Mutations in a nanobody designed against a Pleosporales ABM domain-containing protein

The target was an ABM domain-containing protein from Pleosporales.

Target sequence: MTYTGPSISLHVHITIDPSNVEKFLEALKPGYEGVIAEPENTYFEVFHNPENPGEFKFVENWNGTKEWFMNVQMKKPYYEPYLAITEPMFIKERTFEIWGRMPGKEWVSVKETN

Starting nanobody, numbered sequentially along the chain: QVQLQESGGGLVQAGGSLRLSCAASGSIDSTSIMGWYRQAPGKEREFVATIAYDGFANYADSVKGRFTISRDNAKNTVYLQMNSLKPEDTAVYYCAVQLRVPGNPFLRTTYWGQGTQVTVSS

Predicted complex (target, then binder):
């Protein structure tokens, strides 16, 4: 079944002290599992900056509008343990951007990796 | 609304110590994060330290081992013990409290104090 409604990409930047990386990823895991179980989530990847340990980027694609994401998805209660543990670790304010994904498949290429 | 009152700033010789205090009035709950930031002339405001309600603390690299943050939840007060002060620590120090926006756990409102001057002479 092909989804043809609005689709967005969420880009999150987080900066923590490098000494907390292991604890951060541990706390992230249950939230990550909750997110990837959502039928509207189509992509979730966590990136790190090799040159600045403790700097992370999340890229998340969602089948929905920005308004739906902000008013429905962001309010899911399973985020709470992640937020409670990780937000005190931030040494810079977390930022995020929401971008519209281009419609259709013309400007996306995904290849299976080993 | 939260109002913040800093105290404890002043002039101190290099190598000396100061203890900053910040009392918060208003409603503060267990999700709050209290902290200290500083701004030197001509520079952007920078993170110094934060502390969660349960006492988990983070520090900027430039102050690790010299500064200690603590909080007294019964008094809604956060402290910054500053030891081994250097001229580079000279700045206006701001207290901050981050409270969650009701109904949205990803959003926070930051309340700022007026700031207290710390001057470290060589």
């Amino acid at each position: 079944m092909t989804y043809t409604g609005p689709s967005i990409s969420l880009h999150v930047h987080i900066t923590i002290d490098p000494s907390n990386v292991e604890k951060f990823l541990e706390a992230l895991k249950p939230g990550y599992e909750g997110v990837i179980a959502e039928p509207e989530n189509t992509y979730f990847e966590v990136f790190h900056n090799p040159e600045n340990p403790g700097e992370f980027k999340f890229v998340e694609n969602w089948n929905g509008t920005k308004e739906w994401f902000m008013n429905v998805q962001m309010k899911k209660p399973y985020y709470e343990p992640y937020l409670a543990i990780t937000e005190p670790m931030f040494i810079k304010e977390r930022t995020f951007e929401i971008w519209g994904r281009m419609p259709g498949k013309e400007w996306v290429s995904v290849k299976e990796t080993n | 609304q939260v109002q913040l009152q800093e105290s404890g700033g002043g002039l101190v010789q290099a190598g000396g110590s100061l203890r900053l205090s910040c009392a918060a009035s208003g409603s503060i709950d267990s999700t709050s994060i209290m902290g200290w930031y500083r701004q030197a002339p001509g520079k952007e405001r920078e993170f110094v330290a934060t502390i969660a309600y349960d006492g988990f603390a983070n520090y900027a690299d430039s102050v690790k081992g010299r500064f200690t943050i603590s909080r007294d939840n019964a008094k809604n007060t956060v402290y910054l013990q500053m030891n081994s002060l250097k001229p580079e620590d000279t700045a206006v120090y701001y207290c901050a409290v981050q409270l969650r926006v009701p109904g949205n756990p990803f959003l926070r409102t930051t309340y700022w104090g007026q700031g207290t001057q710390v001057t470290v002479s060589s």

The structures and binding effects described here may be plausible, but all were computed, not measured.

Trial 1 made the mutation Asn58→Pro in CDR2. In comparison to the starting design, which served as the first reference, this binder showed a predicted loss of affinity. Asn58 had hydrogen-bonded to the target's Asn20 and Pro88 backbone while resting against its Met89. The variant could not be placed on the target with confidence. Proline has no side-chain hydrogen-bonding group and constrains the backbone, and either property may have contributed.

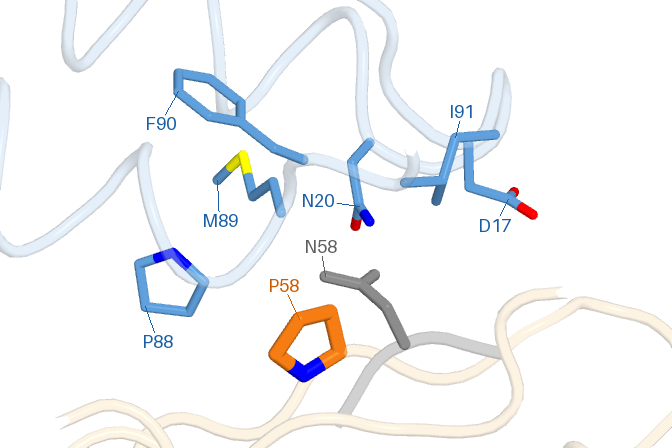
Asn58→Pro near target Asn20, Pro88 and Met89, with the old side chain in gray, the new one in orange and target residues in blue. In every panel, a dashed line is a polar contact in that particular model; the text follows the consensus of the predictions, so the two can differ.

Trial 2 tested Thr50→Trp in CDR2: modelled binding went down sharply. The small threonine had formed a hydrogen bond to the backbone of target Pro88, and no reliable complex emerged with tryptophan. A position so near the target's main chain probably had no room for an indole, and the threonine hydroxyl was lost as well.

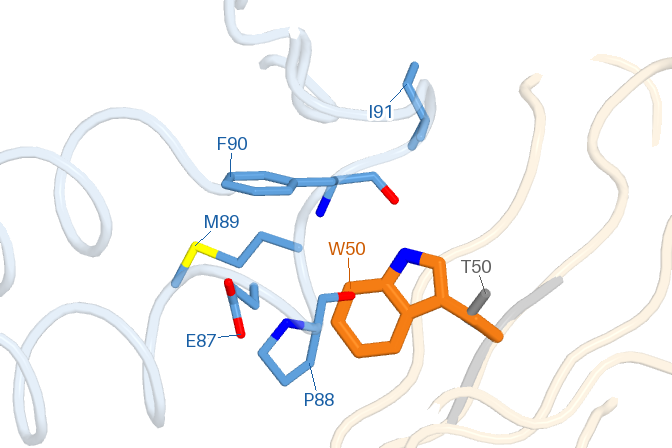
Thr50→Trp laid onto the reference pose, beside target Glu87, Pro88 and Met89.

In trial 3, the CDR2 mutation Phe56→Met was predicted to be roughly neutral for binding, and it was not kept. Phenylalanine had lain against target Met89, and methionine did the same. One hydrophobic side chain apparently stood in for the other, so this contact did not seem to need an aromatic ring.

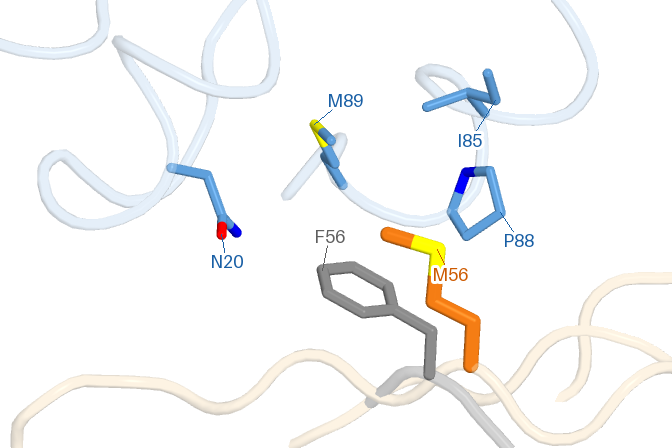
Phe56→Met with target Asn20, Ile85, Pro88 and Met89.

Trial 4 introduced Arg108→Ile in CDR3. Relative to the reference, the binder showed a large loss of computed affinity. Arg108 had formed a salt bridge with Glu87, on a helix of the target. Isoleucine is short and uncharged and offers a carboxylate no partner, which may explain why the variant had no well-defined binding mode.

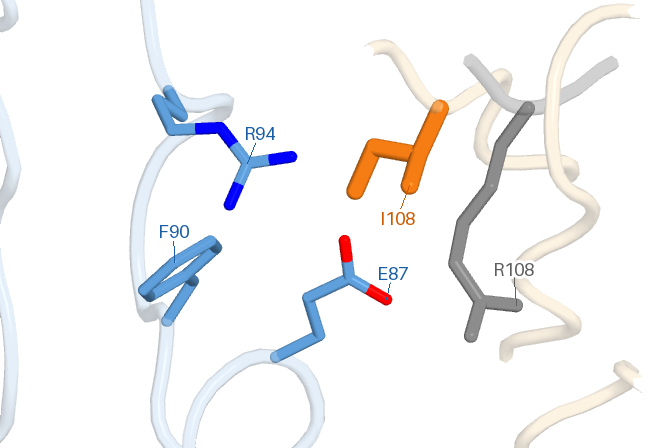
Arg108→Ile with target Glu87, Phe90 and Arg94.

Trial 5 tested Asn58→Tyr: predicted binding went up, and the variant became the reference. The asparagine's hydrogen bonds to target Asn20 and the Pro88 backbone gave way to a hydrogen bond with the backbone of target Ile85. The tyrosine kept the contact with target Met89 and also lay against Pro88. Elsewhere, binder Lys64 gained a hydrogen bond to target Ser19. An aromatic ring plausibly covered this nonpolar proline and methionine surface better than a small amide had.

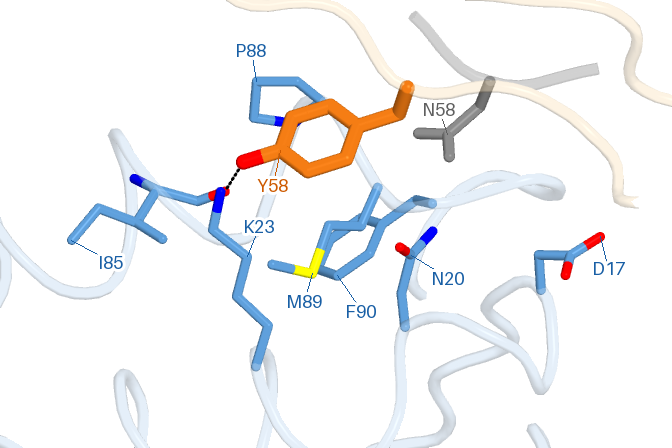
Asn58→Tyr among target Asn20, Ile85, Pro88 and Met89.

In trial 6, Phe106→Ile in CDR3 was strongly detrimental to modelled binding. Phe106 had nestled among the target's Met74, Tyr79, Leu83 and Arg94, with its backbone hydrogen-bonded to that arginine. With isoleucine, the binder's placement became uncertain. Hydrophobic character alone therefore seemed insufficient, perhaps because a smaller, branched side chain could not span these residues as a flat ring did.

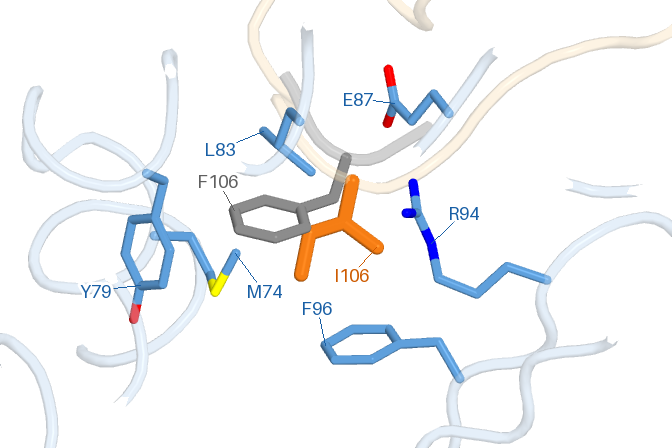
Phe106→Ile among target Met74, Tyr79, Leu83 and Arg94.

Trial 7 made the mutation Phe106→Trp. Compared with the reference, this binder showed a gain in predicted affinity, and Trp106 was carried forward with Tyr58. Tryptophan preserved the phenylalanine's packing and the backbone hydrogen bond to target Arg94, and added a hydrogen bond to the backbone of target Met74. Binder Leu107 lost its contact with target Phe96. The broader ring and its NH donor presumably outweighed that loss.

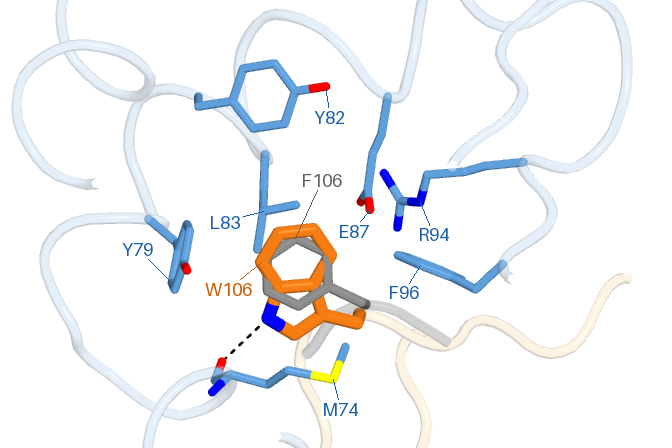
Phe106→Trp among target Met74, Tyr79, Leu83, Arg94 and Phe96.

Trial 8 tested Trp106→Ala: computed binding fell steeply. The tryptophan had reached target Met74, Tyr79, Leu83 and Arg94, whereas the alanine variant gave no dependable complex. A methyl group would be expected to leave most of that surface uncovered, and it could not supply the side-chain hydrogen bond to Met74.

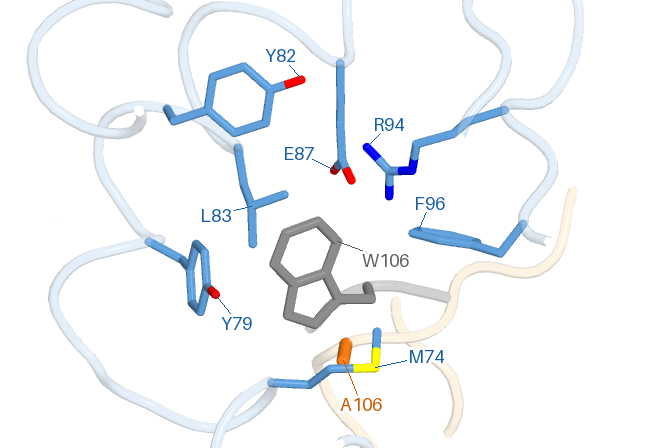
Trp106→Ala laid onto the reference pose, with target Met74, Tyr79, Leu83 and Arg94.

In trial 9, Gly103→Trp in CDR3 was about neutral for predicted binding, so the reference kept its glycine. Both residues only grazed target Lys75. The added bulk found no new partner, suggesting that a large aromatic group offers little where the loop does not hold it against the target.

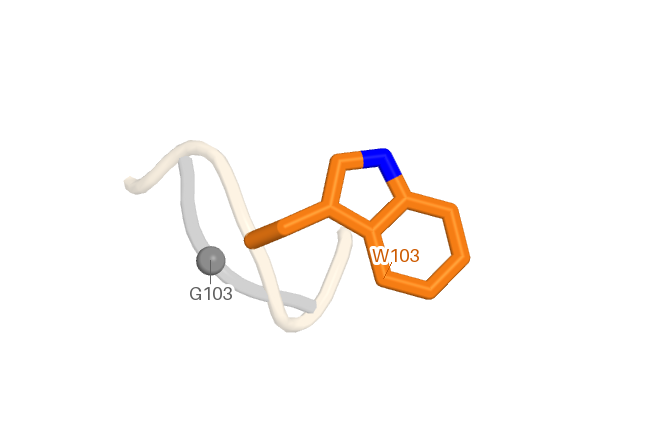
Gly103→Trp, with no target residue close enough to be drawn.

Trial 10 introduced Trp106→Gln. Against the reference, the binder showed a large loss of modelled affinity. Yet glutamine kept the hydrogen bonds to target Met74 and Arg94 and still touched Met74, Tyr79 and Leu83, giving up only the packing against Arg94. Binder Arg100 even gained a salt bridge to target Glu87, and binder Leu107 gained contacts with target Met74 and Phe96. These contacts did not account for so large a drop. One possibility is that a flexible polar amide filled this largely hydrophobic site much less well than an indole.

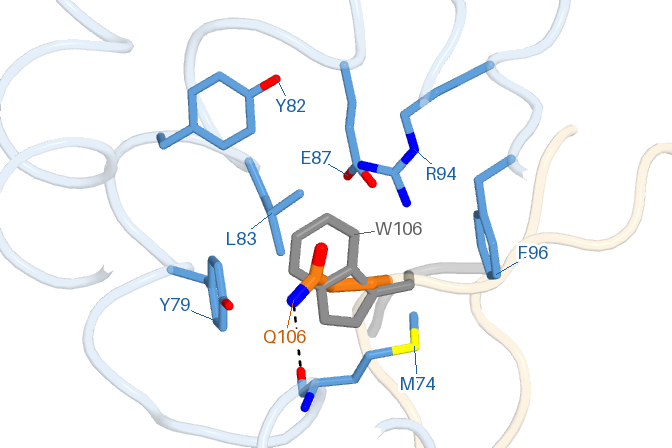
Trp106→Gln with target Met74, Tyr79, Leu83, Glu87, Arg94 and Phe96.

Trial 11 tested Ile33→Asn in CDR1: predicted binding dropped a long way. Ile33 had sat against target Glu87 and Pro88, and the asparagine variant could not be positioned reliably. The two side chains are not far apart in size, so the likely cost was the loss of nonpolar surface against the proline ring and the glutamate's carbon chain.

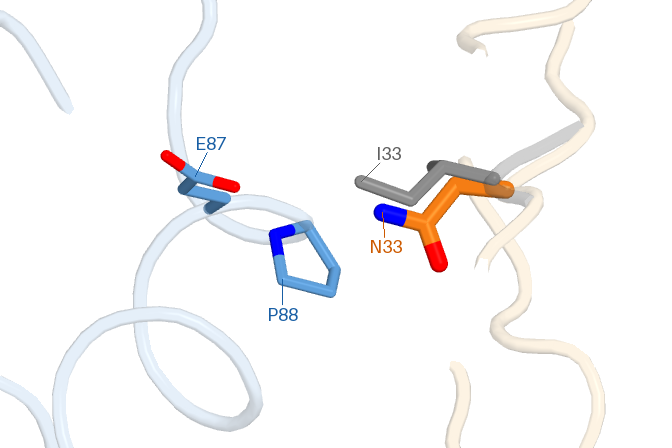
Ile33→Asn laid onto the reference pose, beside target Glu87 and Pro88.

In trial 12, Thr50→Val was highly detrimental to computed binding. The threonine had hydrogen-bonded to the backbone of target Pro88, and no convincing arrangement was found with valine. Because valine has nearly the same shape, with a methyl in place of the hydroxyl, this result pointed to the hydrogen bond more directly than the tryptophan in trial 2 had.

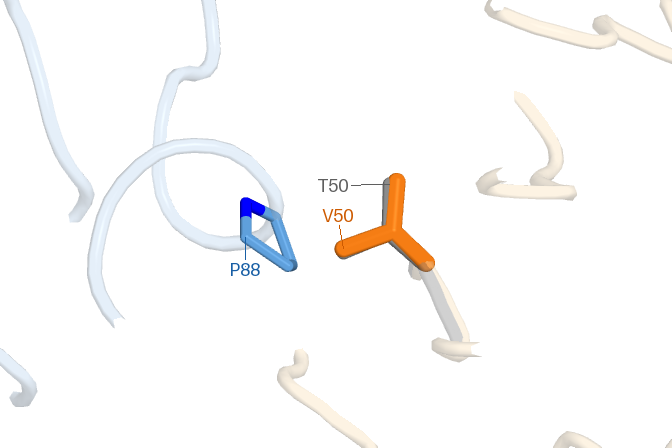
Thr50→Val laid onto the reference pose, beside target Pro88.

Trial 13 made the mutation Arg108→Tyr. In comparison to the reference, the binder showed a severe loss of predicted affinity. The charge that had paired with target Glu87 was removed, and the geometry of the complex became uncertain. Tyrosine is large and can donate a hydrogen bond, but like isoleucine it did not replace arginine, which suggested that the position needed a positive charge.

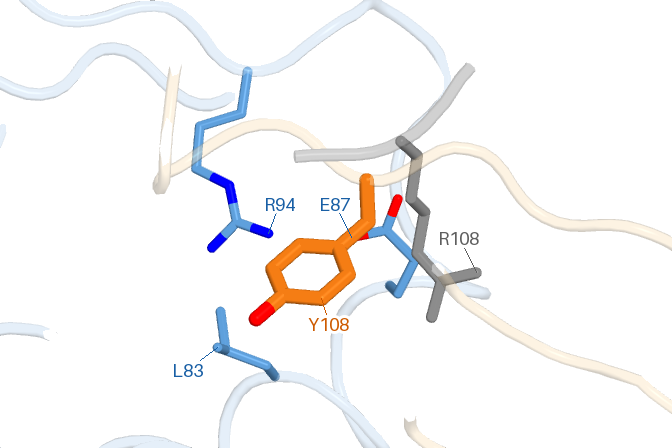
Arg108→Tyr with target Leu83, Glu87 and Arg94.

Trial 14 tested Phe56→Ser: modelled binding went up greatly, and Ser56 joined Tyr58 and Trp106 in the reference. Phe56, which had lain against target Met89 in the starting design, by now only brushed target Lys23. Serine made no consistent contact with the target, so the contacts did not explain the gain. With Tyr58 covering Pro88 and Met89, a bulky hydrophobic neighbour may have become a burden. The neutral methionine mutation had retained such bulk, although it was tested before Tyr58 was present.

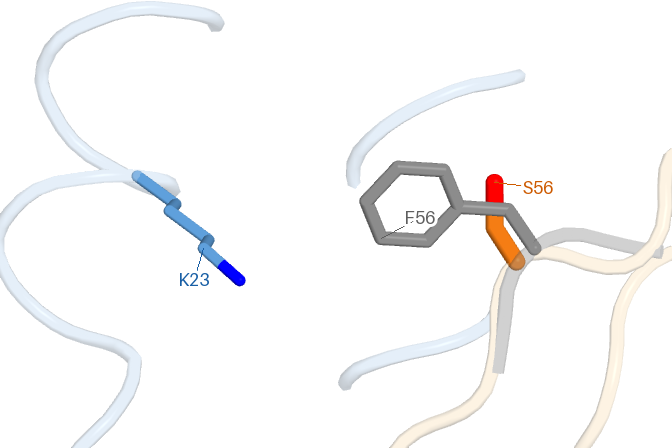
Phe56→Ser with target Lys23.

In trial 15, Ala52→Met in CDR2 was predicted to be very detrimental to binding. Alanine had rested on target Pro88 and methionine still did, so the contacts alone gave no reason for the drop. The longer side chain may have been hard to accommodate where a methyl group already reached the target.

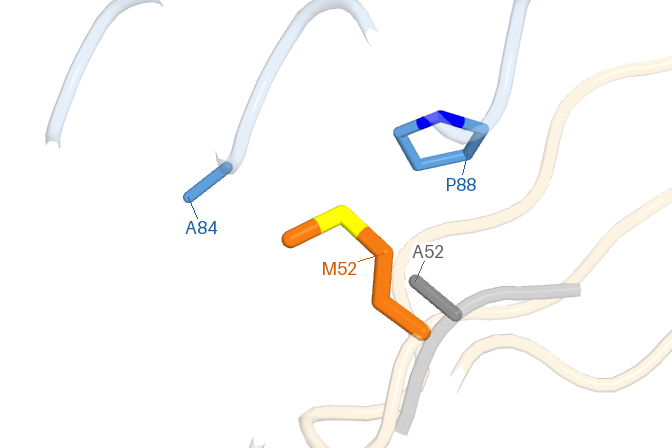
Ala52→Met beside target Ala84 and Pro88.

Trial 16 introduced Ala52→Phe. Relative to the reference, the binder showed a large loss of expected affinity. Where alanine had fitted against target Pro88, phenylalanine yielded no trustworthy complex. Together with the methionine result, this suggested a tight space next to the target helix, with little room for either a flexible chain or a rigid ring.

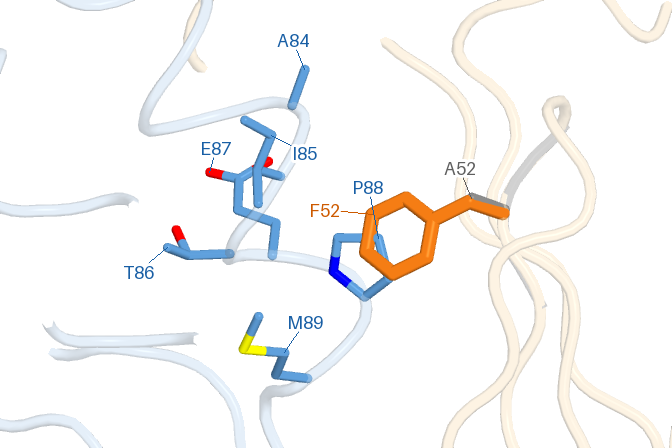
Ala52→Phe laid onto the reference pose, alongside target residues Ala84 to Met89.

The best design overall was the one from trial 14, carrying Phe56→Ser/Asn58→Tyr/Phe106→Trp. It was predicted to bind far better than the starting nanobody, and its interface was modelled with confidence.

Final sequence: QVQLQESGGGLVQAGGSLRLSCAASGSIDSTSIMGWYRQAPGKEREFVATIAYDGSAYYADSVKGRFTISRDNAKNTVYLQMNSLKPEDTAVYYCAVQLRVPGNPWLRTTYWGQGTQVTVSS

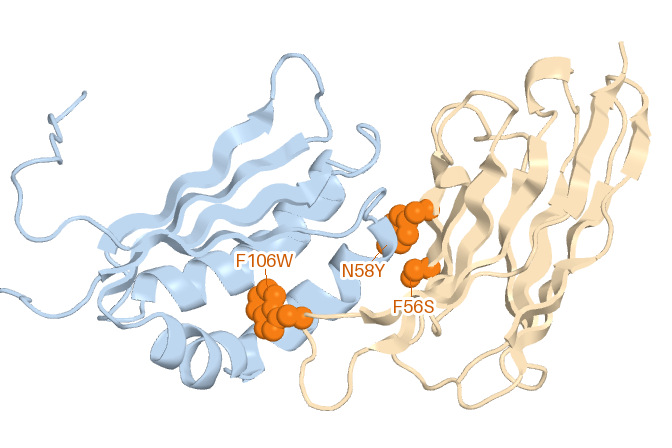
The whole final complex, with the target in pale blue, the binder in pale orange and the side chains of Phe56→Ser/Asn58→Tyr/Phe106→Trp as orange spheres.

The predictions favored a binder that fitted closely around target Pro88 and its neighbours Glu87 and Met89. That meant a nonpolar side chain such as isoleucine at binder position 33, a small hydrogen-bonding threonine at 50, a very small residue at 52 and tyrosine at 58. In the final model, Tyr58 retained its packing but not its hydrogen bond to target Ile85, so the ring may have been its more important feature. Alongside Tyr58, a small polar serine was preferred to phenylalanine at 56.

In CDR3, the predictions favored a large aromatic residue at 106. Tryptophan did best, and in the final model it lay among target Met74, Tyr79, Leu83, Arg94 and Phe96 while hydrogen-bonding to the Met74 backbone. They also favored arginine at 108, opposite target Glu87. Other final contacts were never tested by mutation: binder Phe47 with target Ile91, binder Lys64 with target Asp17 and Ser19, binder Arg100 with target Glu80, and binder Pro105 with target Leu83. Binder Asp61, also untested, made a backbone hydrogen bond to target Asp17 despite their like charges.

The changes to avoid, according to the predictions, were added bulk at binder positions 50 and 52, loss of the hydroxyl at 50, a polar amide at 33, proline at 58, a nonaromatic residue at 106 and an uncharged one at 108. Added bulk at 103, on the edge of the interface, brought no predicted benefit.